# A nanobody interface with a bacterial tRNA-binding protein

The starting design is a nanobody (VHH) that meets its target, a bacterial tRNA-binding protein, mainly through CDR3, with support from CDR1 and the framework.

Target sequence: MTDAVQAEAKPLAEYDDFAKLDIRVGRVVEVQPFPRARNPSYKVAVDLGDLGIRWSSAQITSYAPEDLVGTSVVCICNFAPRNIAGFQSQVLILGARNMEGEVIVLSPRSDVPKGSAVF

Starting design: QVQLQESGGGLVQAGGSLRLSCAASAAIFRIFNMGWYRQAPGKERAAAAAAISGGRTYAADSVKGRFTISRDNAKNTVYLQMNSLKPEDTAVYYCAATNPLDPDYEYWGQGTQVTVSS

Modelled complex:
Amino acid sequence: MTDAVQAEAKPLAEYDDFAKLDIRVGRVVEVQPFPRARNPSYKVAVDLGDLGIRWSSAQITSYAPEDLVGTSVVCICNFAPRNIAGFQSQVLILGARNMEGEVIVLSPRSDVPKGSAVF
Amino acid sequence: QVQLQESGGGLVQAGGSLRLSCAASAAIFRIFNMGWYRQAPGKERAAAAAAISGGRTYAADSVKGRFTISRDNAKNTVYLQMNSLKPEDTAVYYCAATNPLDPDYEYWGQGTQVTVSS
Repeated sequence: MTDAVQAEAKPLAEYDDFAKLDIRVGRVVEVQPFPRARNPSYKVAVDLGDLGIRWSSAQITSYAPEDLVGTSVVCICNFAPRNIAGFQSQVLILGARNMEGEVIVLSPRSDVPKGSAVF
Repeated sequence: QVQLQESGGGLVQAGGSLRLSCAASAAIFRIFNMGWYRQAPGKERAAAAAAISGGRTYAADSVKGRFTISRDNAKNTVYLQMNSLKPEDTAVYYCAATNPLDPDYEYWGQGTQVTVSS
């Protein structure tokens, strides 16, 4: 028996729902440990070009830090900052899970300038 | 709403064992990291006991070697096997699911009482 995906499609959305989000490609420039976080996490600094460097708290410790630094990530940039164990998390890094269930960050297939808008 | 259901708590003698279960919806199970938190009597906040993300597990120092978290993907269920229980393990145990990329998006179960008697 094939186990169908239990998550159903979300209801229809409107373009304005998408257009509200400021989504950009950024470059990871620093990865720090985050021992005060409730779950194993990194503090990740992302260079977003004209927006400057913004920080994110992310549970992506399956990556070695050297495998993240210098790579591109896709970020939502216009949520209010979140307080994660006293740390201000400014951007949300986007990801999906692989076959083993590990979080894999999203990246463009080819290089784009840091800060590039996602549409 | 609440998409997590704990079971398996109860009263146990020191040195004994319990196994807690937490069933989740498939949607939560696919995206979120799962963990067990406990709130001891008199404490304001629950503290992490164990967590599982993909194939990786983590246990707090106070329970390492005694508590083991595992998951059954076919049943959308995580388990906490608690061995060599001590009176200080007495707490309400909560199953929780957190978005690994947005920790403010989380769900908590109702909690199950574990009481360890001397």

All structures and binding changes here are computational predictions, unconfirmed by measurement. Numbering is sequential along each chain, and residues belong to the binder unless marked as the target's.

In CDR3, Pro100 lies against target Gln59 and Val103, and Leu101 against target Leu94, Gly95 and Val103. Residues 102 to 105 gather around target Arg82 and Ile84. Glu106 forms a salt bridge with target Arg38, which framework Tyr37 also touches. CDR1 hydrogen-bonds to target Arg97 and Gln59.

## The Gln59 contact and the flanking loops

The first step, Pro100 to His in CDR3, is predicted to be severely damaging. Proline both packs against target Gln59 and shares a backbone hydrogen bond with it, whereas the variant cannot be placed reliably. The compact, rigid ring probably shapes the loop for this fit, and it stays.

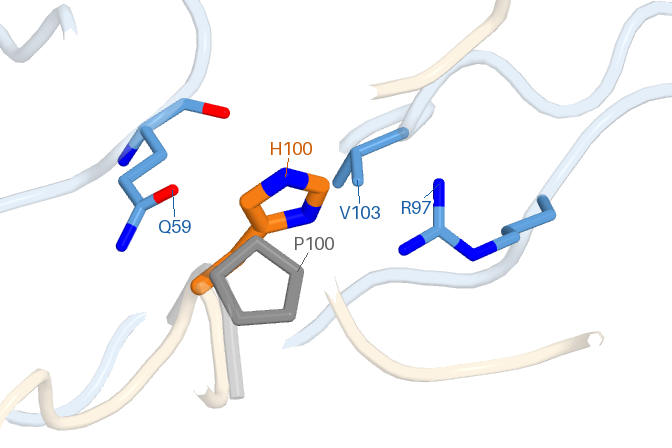
Pro100 to His, overlaid on the earlier pose, with the old side chain gray, the new one orange, and target Gln59, Arg97 and Val103 blue. Each close-up shows one of several predicted models, with close polar atoms joined by dashes; the text follows the consensus of the predictions, so the two can differ.

Arg56 to Thr in CDR2 leaves predicted affinity about the same. Arginine only grazes target Thr61, Ser62 and Glu102, so little seems lost when threonine makes no lasting contact. The start remains the working design.

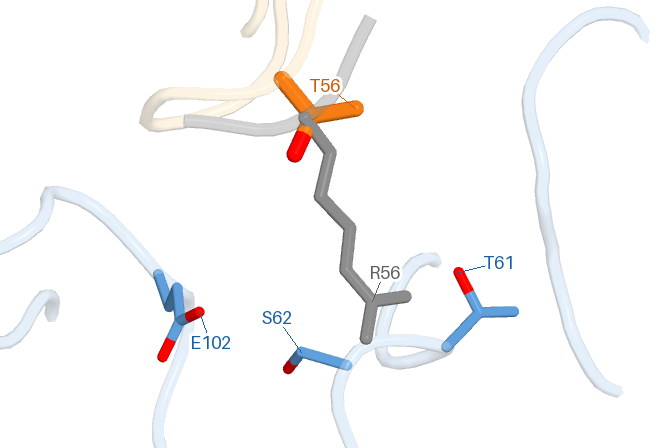
Arg56 to Thr beside target Thr61, Ser62 and Glu102.

Phe32 to Leu in CDR1 is predicted to be tolerated, without gain, and is not kept. Either residue just brushes target Arg97, suggesting that the aromatic ring is dispensable. Elsewhere, Ala27 gains packing against target Glu8, while Asp102 loses its packing against target Arg82.

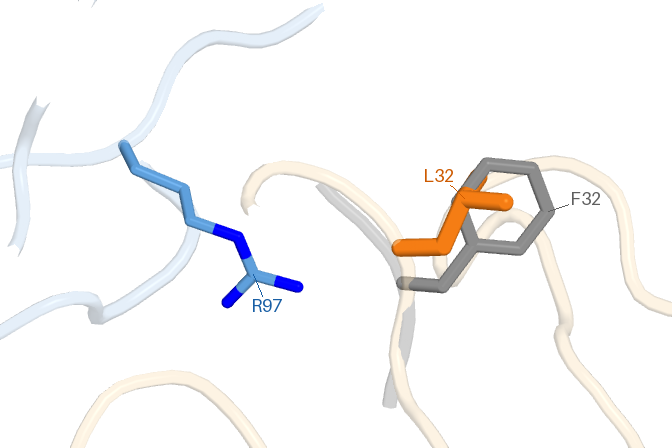
Phe32 to Leu near target Arg97.

With Gly54 to Ser in CDR2, the design is predicted to bind worse. Glycine skims target Arg97 and Glu100 through Glu102, and the variant has no dependable pose. This spot may lack room for a side chain or need glycine's flexibility. Gly54 stays.

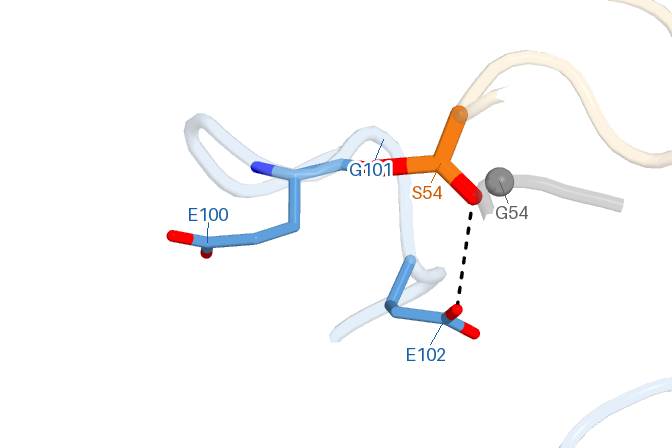
Gly54 to Ser alongside target Glu100, Gly101 and Glu102.

Ala26 to Ile in CDR1 lowers predicted affinity and is dropped. Alanine has only a glancing contact with target Gln6, and the variant's placement is uncertain. The branched side chain might disturb the loop, but the contacts offer no clear explanation.

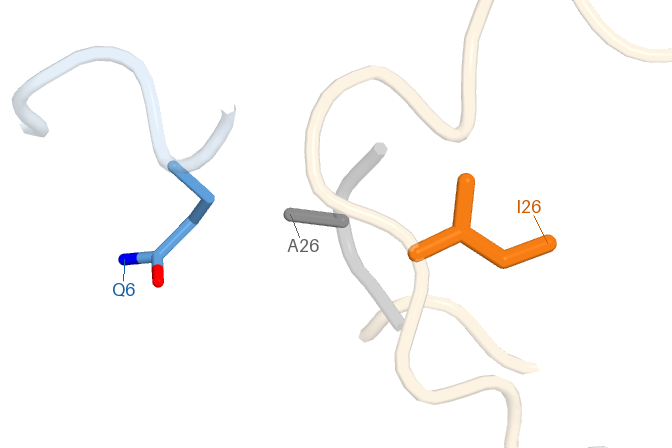
Ala26 to Ile, overlaid on the earlier pose, near target Gln6.

## Around target Arg82 and Glu102

Asp102 to Ala in CDR3 is predicted to be advantageous and enters the working design. Aspartate packs against target Arg82 and Leu92 and forms a salt bridge with the arginine; alanine keeps only the leucine contact. Stripping water from a charge beside a hydrophobic residue may cost more than the salt bridge repays.

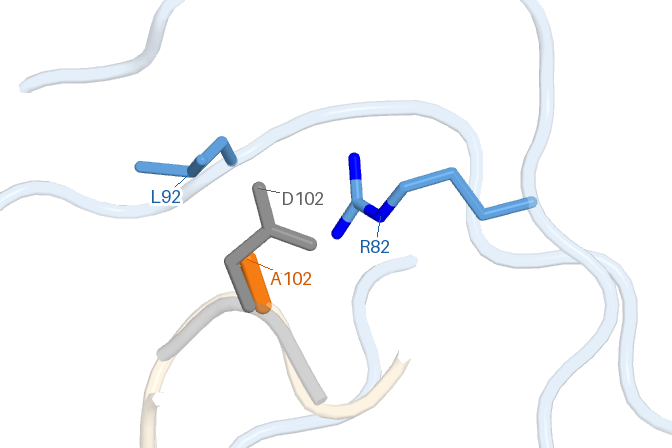
Asp102 to Ala with target Arg82 and Leu92.

Predicted affinity holds steady with Arg56 to Leu. In the working design, this CDR2 arginine now rests on target Ser62 and pairs with the charge of target Glu102. Leucine keeps neither contact, which suggests that they contribute little. It is not adopted.

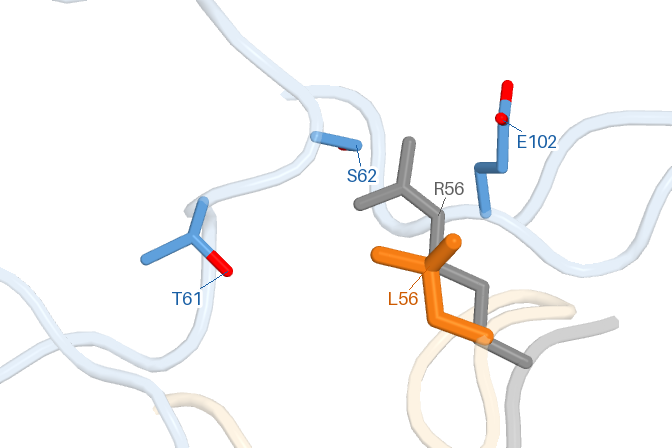
Arg56 to Leu beside target Thr61, Ser62 and Glu102.

## The middle of CDR3

Pro103 to Arg is expected to give a weaker binder. Proline rests on target Ile84. Arginine retains that contact, reaches target Arg82 and Ser89, and hydrogen-bonds to the backbone of target Ala80, while CDR1 and CDR2 also gain contacts. However, its positive charge sits close to that of target Arg82, and both Ala102 and Asp104 lose packing. Repulsion and these losses plausibly outweigh the additions, and the replacement is discarded.

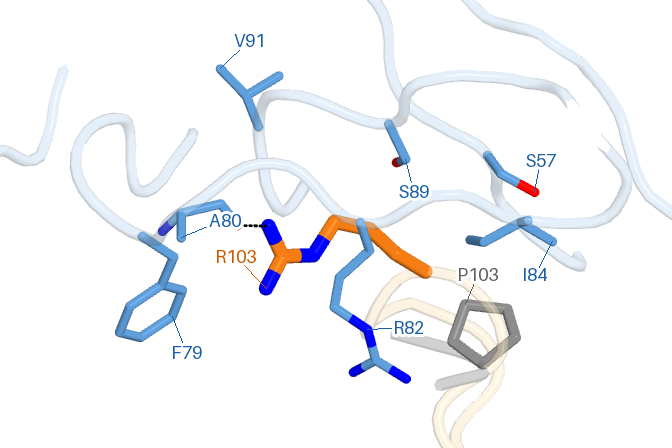
Pro103 to Arg among target residues including Ala80, Arg82, Ile84 and Ser89.

Predicted affinity decreases sharply with Pro100 to Lys. Proline's fit against target Gln59 and Val103 gives way to an unresolved pose, as it does with histidine. Both results point to a need for proline's shape or backbone restraint, and Pro100 stays.

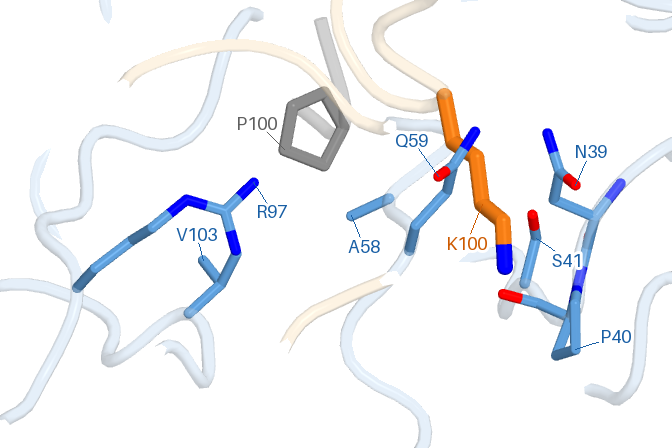
Pro100 to Lys, overlaid on the earlier pose, with target residues including Gln59, Arg97 and Val103.

The next step combines Thr98 to Glu with Pro103 to Asn, and the pair is predicted to bind better. Where threonine only brushes target Arg38 and Gln59, the longer glutamate hydrogen-bonds to target Asn39 and Gln59. Asparagine preserves the packing on target Ile84 and adds hydrogen bonds to target Ser41, Ser57 and Gln59, polar partners suited to a neutral amide.

The binder also shifts. Leu101 gains contact with target Ile93 and Asp104 with target Ile84, while Arg56, Tyr58 and Ala102 lose their packing on target Ser62, Pro40 and Leu92, respectively. Both replacements are carried forward, and neither can be credited alone.

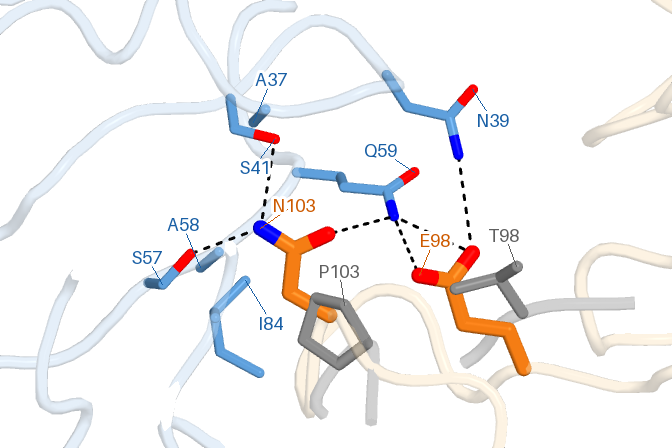
Thr98 to Glu and Pro103 to Asn with target residues including Asn39, Ser41, Ser57, Gln59 and Ile84.

Asn99 to Leu is expected to make a much weaker binder and is rejected. Asparagine has no stable target contact, yet the variant lacks a reliable pose. Direct contacts do not explain this; the polar side chain may support the loop's shape from within.

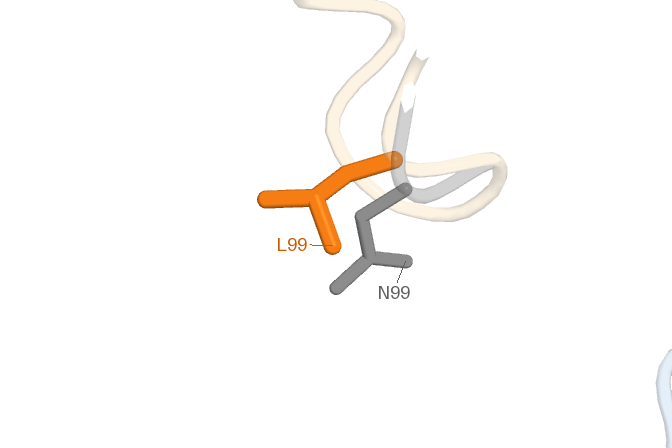
Asn99 to Leu, with no target residue near enough to draw.

Ala102 to Ser is predicted to be neutral. Both residues lightly touch target Ser57, Ile84 and Leu92, and serine also grazes target Arg82. A small, uncharged residue appears sufficient, and the working design keeps alanine.

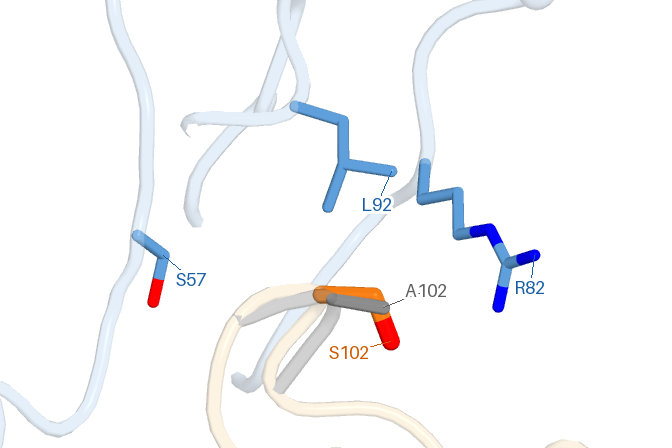
Ala102 to Ser near target Ser57, Arg82 and Leu92.

## The CDR2 and CDR1 edges

Arg56 to His makes little difference to predicted binding and is set aside. Neither residue holds a target contact in this pose, in keeping with the tolerance of threonine and leucine at this CDR2 position.

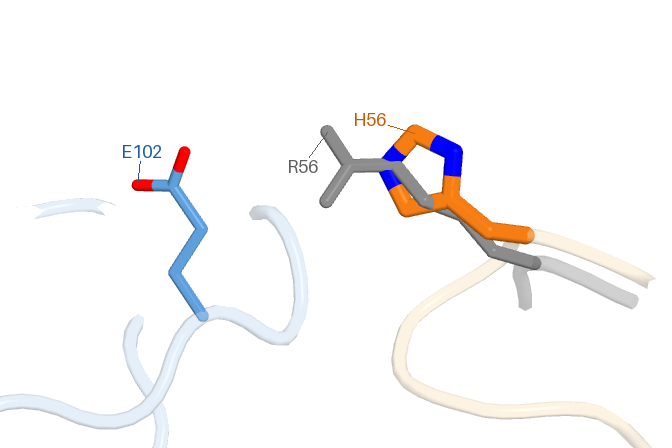
Arg56 to His near target Glu102.

Arg30 to Asp in CDR1 is predicted to be tolerated, with no advantage. Arginine by now only skims target Gln6, and aspartate is similarly loose against target Val5, Ala7 and Arg97. Charge seems to matter little at this edge. Arg30 stays.

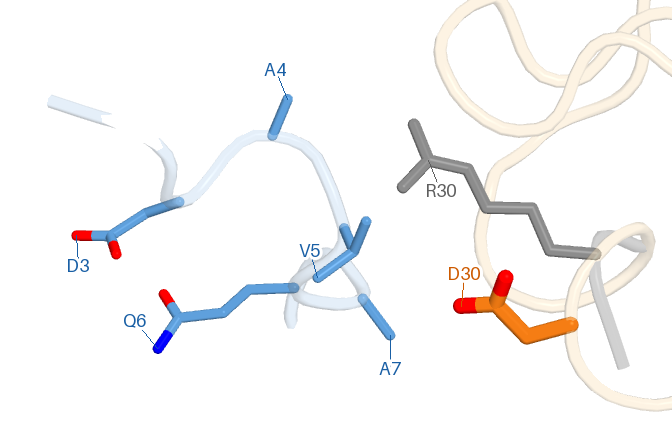
Arg30 to Asp beside target Asp3 through Ala7.

## The target loop at Arg38 and Asn39

Predicted affinity increases with Tyr105 to Ile in CDR3, which joins the working design. Tyrosine brushes target Arg38 and Asn39, and isoleucine only the former. New hydrogen bonds appear elsewhere: Tyr37 to target Arg38, Ser53 to target Arg97, and the Gly54 backbone to that of target Gly101. The smaller side chain may therefore act indirectly, letting the binder settle.

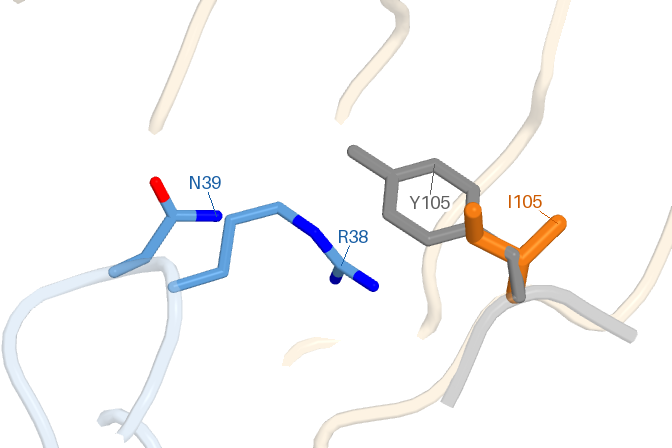
Tyr105 to Ile with target Arg38 and Asn39.

Tyr58 to Trp in CDR2 is expected to give a stronger binder and is kept. Tyrosine has no persistent contact here, whereas tryptophan lies against target Arg38 and hydrogen-bonds to target Asn39. The larger indole probably spans the gap, offering both a flat face and a hydrogen-bond donor.

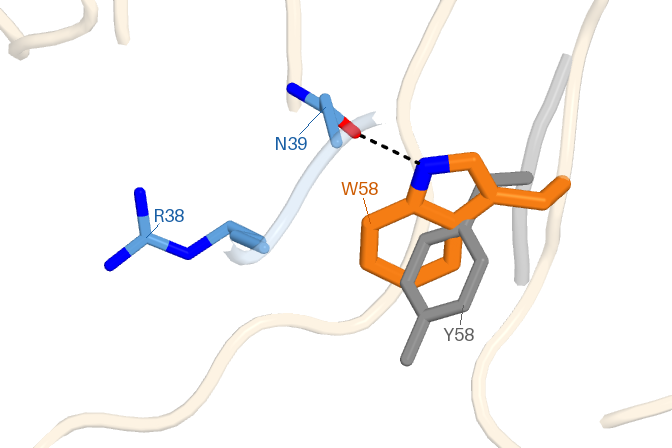
Tyr58 to Trp with target Arg38 and Asn39.

## The whole interface

The best design carries Tyr58 to Trp, Thr98 to Glu, Asp102 to Ala, Pro103 to Asn and Tyr105 to Ile. It is predicted to bind far better than the start, with a confidently modelled interface.

Final design: QVQLQESGGGLVQAGGSLRLSCAASAAIFRIFNMGWYRQAPGKERAAAAAAISGGRTWAADSVKGRFTISRDNAKNTVYLQMNSLKPEDTAVYYCAAENPLANDIEYWGQGTQVTVSS

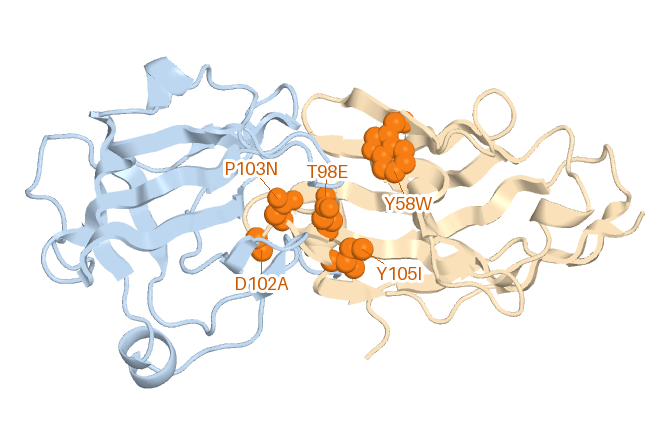
The final complex, with the target pale blue, the binder pale orange, and side chains that differ from the start as orange spheres.

The predictions favor a CDR3 with rigid Pro100 against target Gln59 and hydrophobic Leu101 against target Ile93 through Gly95 and Val103. Around these, they favor Glu98 and Asn103 together as hydrogen-bond partners, a small uncharged residue at 102, and isoleucine over tyrosine at 105. Acidic Asp104 and Glu106 pair with target Arg82 in the final model.

Outside CDR3, the favored design sets aromatic Trp58 and Tyr37 against target Arg38, while Asn33, Ser53 and the Ile31 backbone hydrogen-bond to target Arg97. Positions 30 and 56 accept the replacements tried, even though Arg56 ends in a salt bridge with target Glu102. The predictions argue against replacing Pro100, putting leucine at 99, enlarging Ala26 or Gly54, or bringing a positive charge at 103 close to target Arg82.